# Substitutions in a nanobody directed at ribosomal protein bS6

The target was bS6, a protein of the bacterial small ribosomal subunit. The site comprised β-strands and adjoining loops, where hydrophobic and aromatic side chains lay among charged ones.

Target sequence: MAENGRHEYELVYILHPDMDEEGILALNERLGQIVQEQQGEVTTTELWGRRTLAYPIQKHFEGHYVLHRFLLPPEATGEIDRFLRLNENVLRHLMLRLDK

Starting nanobody sequence: EVQLQESGGGLVQAGGSLRLSCAASGRTSRIYFTGWFRQAPGKEREFVAEITLNGVNMYYADSVKGRFTISRDNAKNTVYLQMNSLKPEDTAVYYCAALGLTRDVSVYWGQGTQVTVSS

This is the structural model for those sequences.
């Protein structure tokens, strides 16, 4: 839902299977801080847990799956994308704008 | 339920080009990653390239970097693989694959399209 010049986004990312729980939570917290710094607000966080990938991603067959939903100004989506793209533990990510 | 239909395979001389297409139909809004795999006779299916639904991120196997380009047209729900500078070792059946990310991860596969590169 758009609110105060912000749109709702859904972000899914898949983390390197060797990350421990502490590292996963620290990354989630760091991402939340970036969203907040960009005038956004995380509304949902779901840890889907470690899952076996249906096909290999960078030769890894497992990964930790995380879903966030957040409100964010559209001009700030690049900062979220850059943070995830530059993190070597993020195997895949996808941010979609929710249209409602 | 998602159906994937590949097209564009064929016979081509080394150094040539082909463009593969993967048209998706059905419940495509949960297909977050779409990509290409290939399998040569007697070998394991191997990753070739992948693109995100929003088209922002692309990933390639080292063996095809600089020669293959993955892209998408979201209006047509179609993903393309432009294959340039083809080599005989690129000969394989190429499969389109799509990764559905809900709480239950799902993978959908096309039927495959043959690419043969003659020397």
């Amino acid at each position: 839902m758009a609110e105060n010049g912000r749109h709702e986004y859904e972000l899914v990312y898949i983390l390197h299977p060797d990350m421990d729980e502490e590292g996963i939570l620290a990354l989630n917290e760091r991402l939340g801080q970036i969203v907040q710094e960009q005038q956004g607000e995380v509304t949902t966080t779901e840890l889907w847990g470690r899952r076996t990938l249906a096909y290999p991603i960078q030769k890894h067959f497992e990964g930790h799956y995380v879903l966030h939903r957040f409100l964010l100004p559209p001009e700030a989506t690049g900062e979220i994308d850059r943070f995830l793209r530059l993190n070597e533990n993020v195997l895949r990510h996808l941010m979609l704008r929710l249209d409602k | 339920e998602v159906q994937l239909q590949e097209s564009g395979g064929g016979l081509v001389q080394a150094g040539g080009s082909l463009r593969l297409s993967c048209a998706a139909s059905g419940r495509t809004s949960r297909i977050y990653f779409t990509g290409w795999f290939r399998q040569a006779p007697g070998k394991e299916r191997e990753f070739v390239a992948e693109i995100t639904l929003n088209g922002v991120n692309m990933y390639y196997a080292d063996s095809v970097k600089g020669r293959f380009t993955i892209s998408r047209d979201n209006a047509k729900n179609t993903v393309y693989l432009q294959m340039n500078s083809l080599k005989p070792e690129d000969t394989a059946v190429y499969y389109c694959a799509a990764l559905g990310l809900t709480r239950d991860v799902s993978v959908y596969w096309g039927q495959g399209t043959q690419v043969t590169v003659s020397s």

All structures and outcomes described here were computed, and none was tested experimentally. Each variant carried substitutions in the nanobody and was compared with the reference, the best design up to that point.

## F33Y and Y59W

F33Y changed a CDR1 phenylalanine resting on target Arg92 and His93, and Y59W a CDR2 tyrosine against the same arginine. Our calculations indicated that the pair disfavored complex formation, so the starting design remained the reference. No reliable pose emerged to explain why.

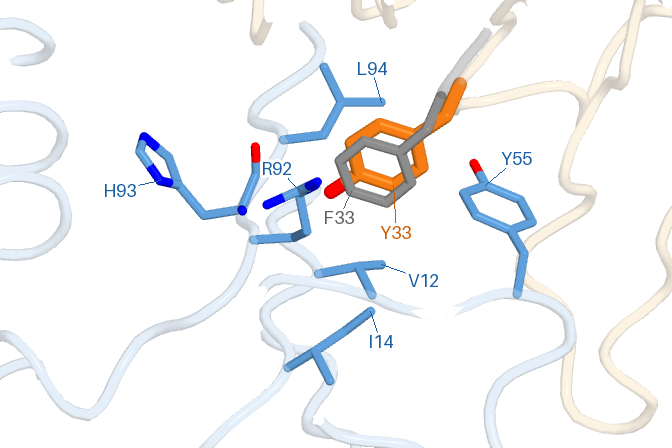
F33Y near target Arg92, His93 and Leu94, with the old side chain gray, the new one orange and target residues blue. Here and below, any dashes link polar atoms that lie close in one sampled model; some don't hold up in repeat predictions, and the text doesn't count them.

## Y32R and L99I

Y32R replaced a tyrosine that hydrogen-bonded to target Glu10 and contacted Val12, Leu94 and Leu96, while L99I altered a leucine against target Tyr55. What these substitutions did to predicted binding was leave it about as it was, and neither was kept. Binder Arg32 retained only the two leucine contacts, and Ile99 still met target Tyr55. The surviving nonpolar packing may have sufficed.

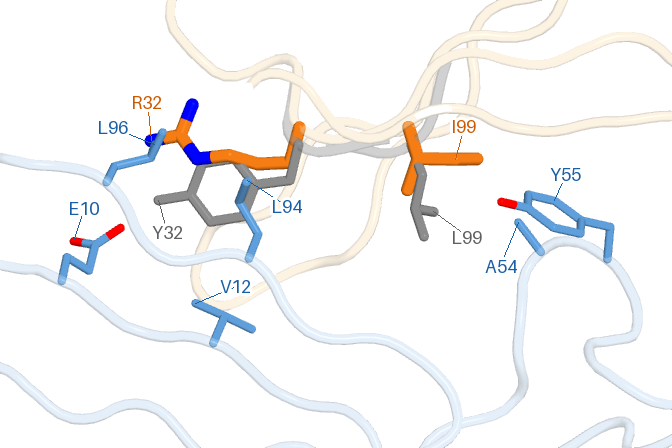
Y32R and L99I with target Glu10, Tyr55, Leu94 and Leu96.

## E50N and V105I

E50N removed a CDR2 carboxylate that formed a salt bridge with target Arg92 and a hydrogen bond to Tyr55; V105I enlarged a valine against target Tyr65. Upon these substitutions, the complex was predicted to form less readily, and the reference stood. The variant could not be placed confidently. Lost charge pairing was a plausible cause, although it was not isolated.

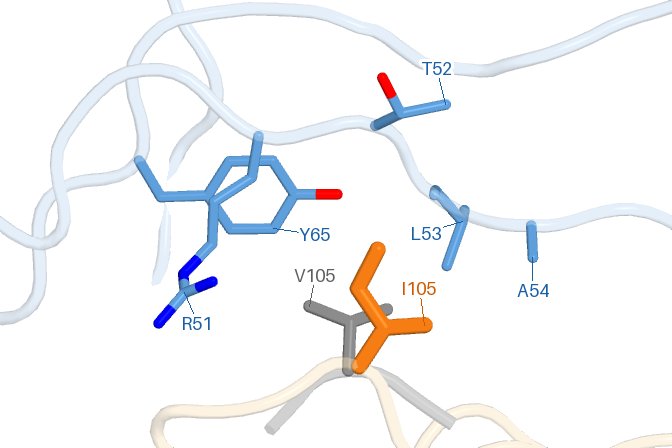
V105I beside target Arg51, Ala54 and Tyr65.

## E50S and R103A

E50S shortened the same glutamate, and R103A truncated a CDR3 arginine that paired with target Glu46, lay against Trp48 and bonded through its backbone to Arg51. The calculations indicated that this variant disfavored complex formation, and it was dropped. Its pose was uncertain, but neither new side chain could form a salt bridge, which may have mattered.

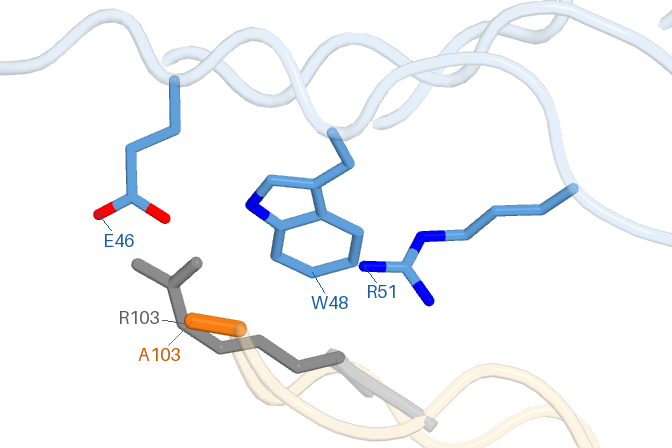
R103A with target Glu46, Trp48 and Arg51.

## F33W and S106T

F33W enlarged the ring on target Arg92 and His93, while S106T changed a serine lacking any steady target contact. The predicted effect was to strengthen binding, and this variant became the reference. Binder Trp33 additionally reached target Val12, Ile14 and Phe61, whereas binder Thr106 made no stable contact. The broader indole probably covered more hydrophobic surface, although contacts elsewhere also changed.

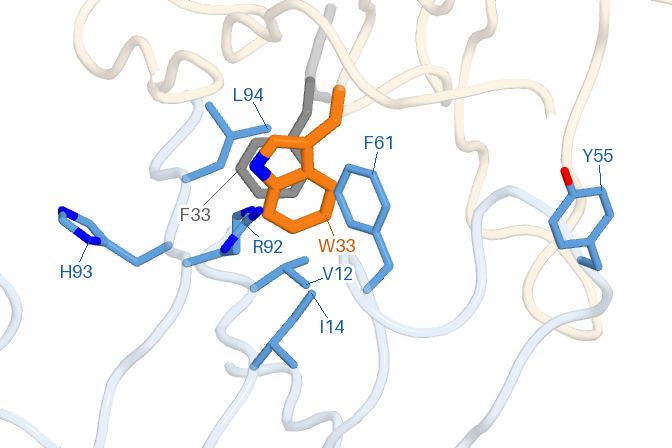
F33W among target Val12, Ile14, Phe61, Arg92 and His93.

## R103P and V107G

R103P replaced an arginine that now only grazed target Trp48, and V107G removed a side chain resting on target Ile57. Upon these substitutions, the modelled complex formed far more readily, and both were carried forward. The new residues made only marginal contact, but the pose shifted: binder Arg30 paired with target Glu46, and binder Phe37 and Glu50 regained contacts with target Tyr55. Proline restricts a backbone and glycine frees it, so a reshaped CDR3 may have reseated the nanobody.

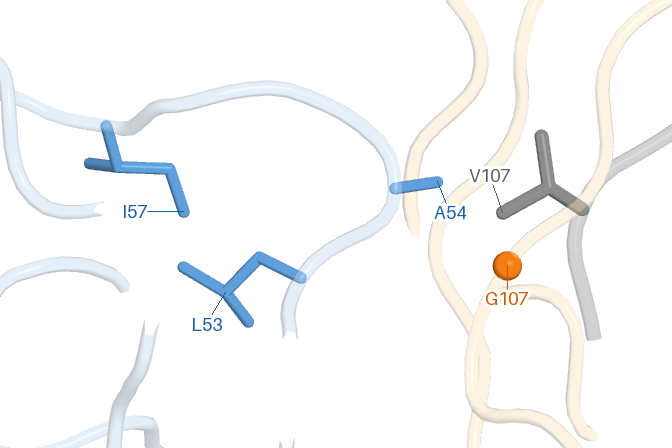
V107G near target Leu53, Ala54 and Ile57.

## G35I and L101T

G35I added bulk at a glycine that skimmed target Tyr55, and L101T replaced a leucine nestled against target Trp48, Tyr65 and Leu67. Our calculations indicated that the pair strongly disfavored complex formation, leaving the reference unchanged. No dependable pose was obtained; crowding and lost hydrophobic packing were both possible causes.

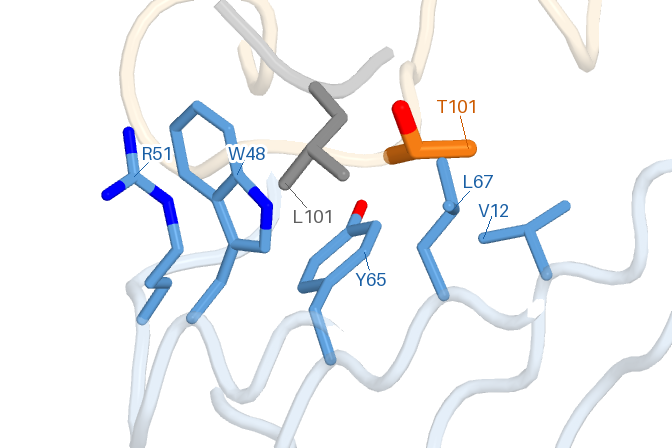
L101T, with the variant laid onto the earlier pose, near target Trp48, Tyr65 and Leu67.

## R30H and L99S

R30H replaced the arginine paired with target Glu46 and close to Arg69; L99S shortened a leucine contacting target Leu53, Ala54, Tyr55 and Ile57. What they did to predicted binding was weaken it greatly, and both were discarded. Binder His30 had no steady partner, and Ser99 kept only target Tyr55. Losing both a salt bridge and nonpolar cover of the target loop was the likely cost.

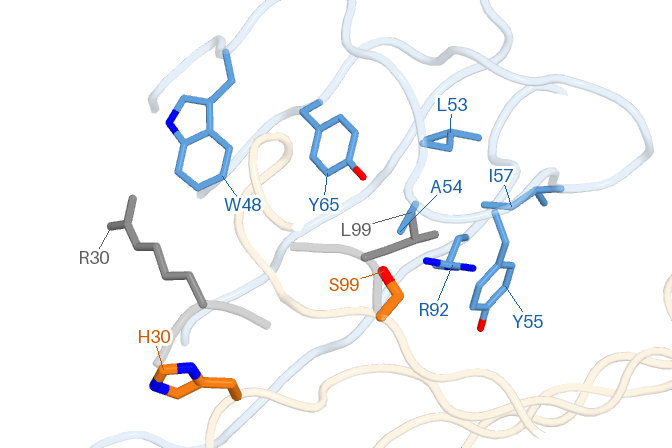
L99S and R30H with target Leu53, Ala54, Tyr55 and Ile57.

## W33F and T102S

W33F shrank the ring spanning target Val12, Ile14, Arg92, His93 and Leu94, and T102S trimmed a threonine whose backbone bonded to target Arg51. With these changes, the complex was expected to form far less readily, so the reference was retained. Binder Phe33 lost target Val12 and Ile14, while binder Ser102 merely brushed target Trp48. The smaller ring's reach and the missing hydrogen bond could both have contributed.

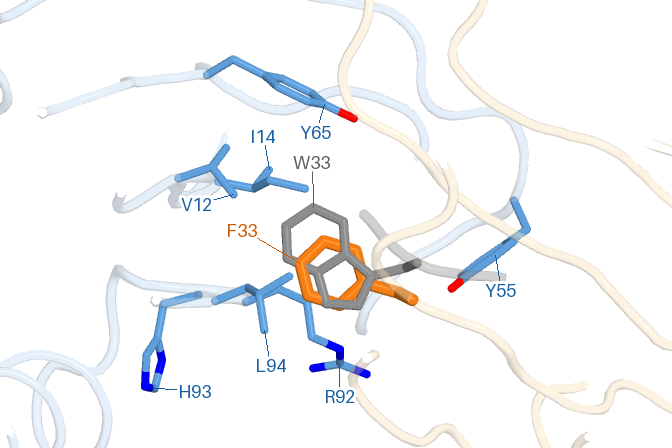
W33F with target Val12, Ile14, Arg92 and Leu94.

## R30Y and E50Q

R30Y removed the charge paired with target Glu46, and E50Q neutralized the glutamate engaging target Arg92 and Tyr55. The calculations showed complex formation to be strongly disfavored, and neither was kept. The pose was unresolved. Because glutamine preserves glutamate's size, lost charge at either position seemed a reasonable explanation.

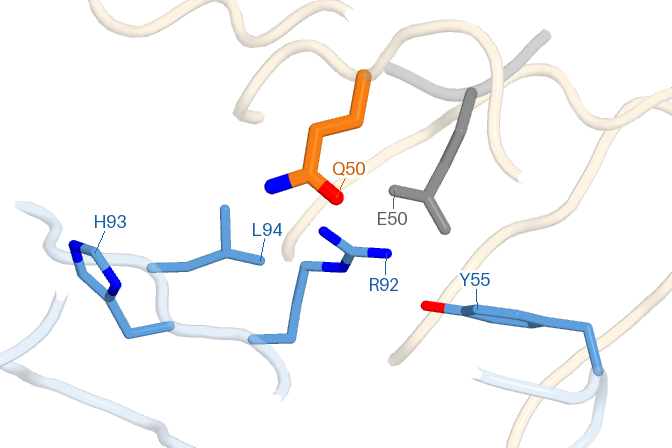
E50Q beside target Tyr55 and Arg92.

## W33F and T106K

W33F again replaced the indole lying across the target's strands, this time with T106K, at a threonine that now contacted target Arg51 and Tyr65 and bonded to the backbone of target Thr52. Their computed effect was to weaken binding sharply, and the reference stood. Binder Phe33 again missed target Val12 and Ile14, and binder Lys106 found no lasting contact. The repetition suggested a preference for tryptophan, though W33F was never tested alone.

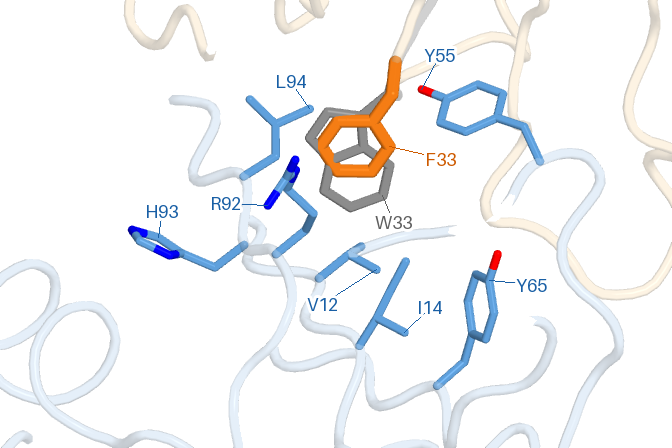
W33F near target Val12, Ile14 and His93.

## D104E and T106E

D104E lengthened an aspartate at the fringe of target Arg51, and T106E replaced the threonine engaging target Arg51, Thr52 and Tyr65. Upon these substitutions, the modelled complex formed far less readily, and the variant was set aside. Binder Glu104 made no steady contact, and Glu106 only grazed target Ala54. Like lysine, glutamate may have been too long to reproduce threonine's close fit.

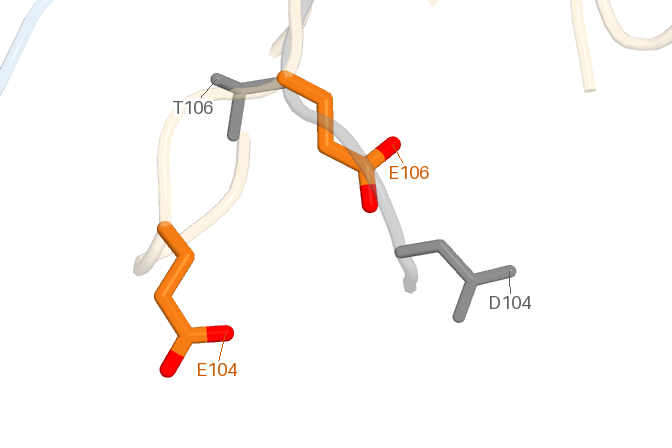
T106E and D104E, with the old binder laid onto the new pose and no target residue close enough to draw.

## T34N and L101N

T34N changed a threonine lightly touching target Tyr55, and L101N the leucine on target Trp48, Tyr65 and Leu67. Our calculations indicated that they strongly disfavored complex formation, so neither was adopted. Binder Asn34 stayed peripheral, while Asn101 scarcely met the two target rings. A polar amide probably suited this hydrophobic patch poorly.

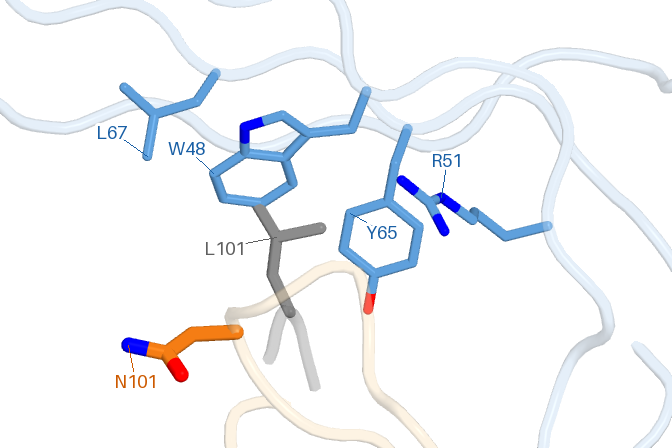
L101N with target Trp48, Tyr65 and Leu67.

## A98V and G100L

A98V enlarged an alanine that skimmed target Ala54 and Tyr55, and G100L a glycine that skimmed target Tyr65. What the pair did to predicted binding was strengthen it, giving a new reference. Both positions remained marginal contacts, so direct packing did not explain the gain. Elsewhere, binder Pro103 settled on target Trp48, binder Thr106 bonded to the backbone of target Ala54, and binder Arg30 switched from target Glu46 to Glu10. The added bulk may have steadied CDR3.

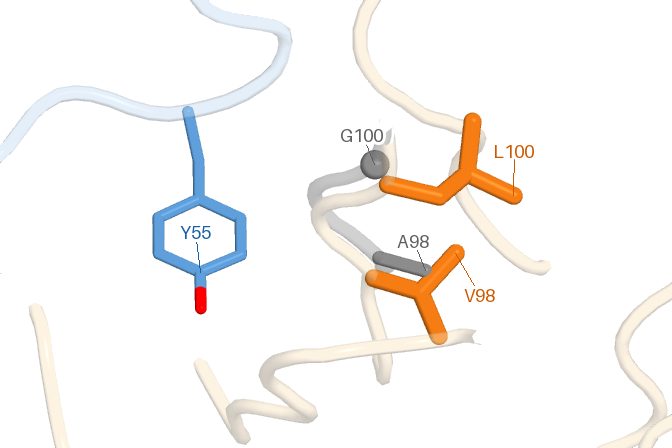
A98V and G100L near target Tyr55.

## A97I and V98F

A97I enlarged an alanine set against target Tyr55, and V98F the valine bordering target Ala54 and Tyr55. Upon these substitutions, the complex was predicted to form far less readily, and the reference was kept. No trustworthy pose resulted, so crowding near the tyrosine remained a conjecture.

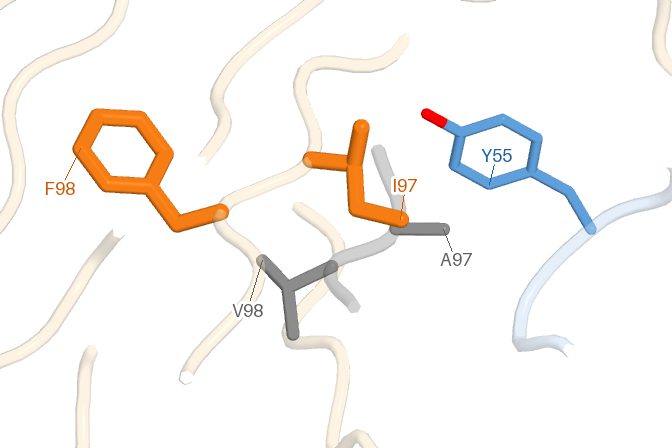
A97I and V98F beside target Tyr55.

## R30F and L101E

R30F replaced the arginine now paired with target Glu10, and L101E the leucine on target Trp48 and Tyr65. The calculations indicated that the pair strongly disfavored complex formation, and it was not retained. Binder Phe30 had no stable partner, while Glu101 contacted target Val12 and Trp48 but lay close to Glu10. Repulsion between the carboxylates probably compounded the lost salt bridge.

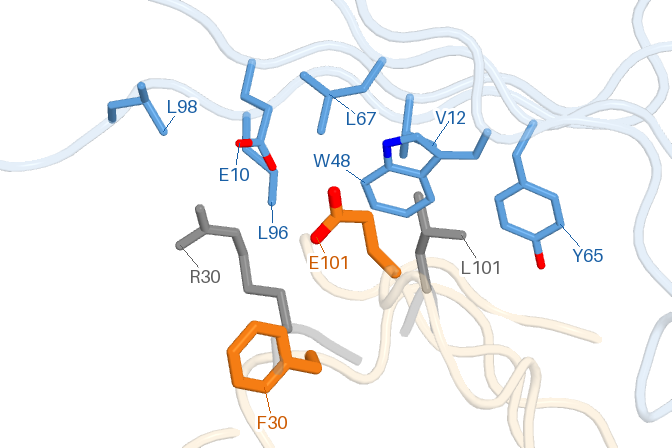
L101E and R30F with target Glu10, Val12, Trp48 and Tyr65.

## The resulting design and the preferences of bS6

The best design carried F33W, A98V, G100L, R103P, S106T and V107G. It was predicted to bind far better than the starting nanobody, through a confidently modelled interface.

Final sequence: EVQLQESGGGLVQAGGSLRLSCAASGRTSRIYWTGWFRQAPGKEREFVAEITLNGVNMYYADSVKGRFTISRDNAKNTVYLQMNSLKPEDTAVYYCAVLLLTPDVTGYWGQGTQVTVSS

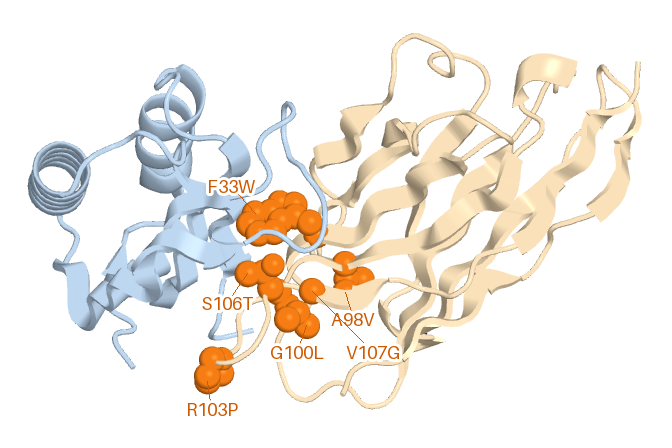
The whole final complex, with the target pale blue, the binder pale orange and side chains differing from the start as orange spheres.

Because substitutions came in pairs, preferences at single positions remained inferences. The predictions favored hydrophobic cover of three patches: binder Trp33 across target Val12, Ile14 and Arg92 to Leu94; binder Leu99 on target Ala54, Tyr55 and Ile57; and binder Leu101 on target Trp48 and Tyr65. Around these, they favored polar partners: binder Glu50 for target Arg92 and Tyr55, binder Arg30 for a target glutamate, and a compact Thr106 in the binder for the target's backbone. In CDR3, Pro103 with Gly107, and Val98 with Leu100, appeared to help indirectly. The predictions argued against removing the charges at binder positions 30 and 50, shrinking the ring at 33, placing polar residues at 99 or 101, putting long charged residues at 106, and adding further bulk at 97 and 98 together.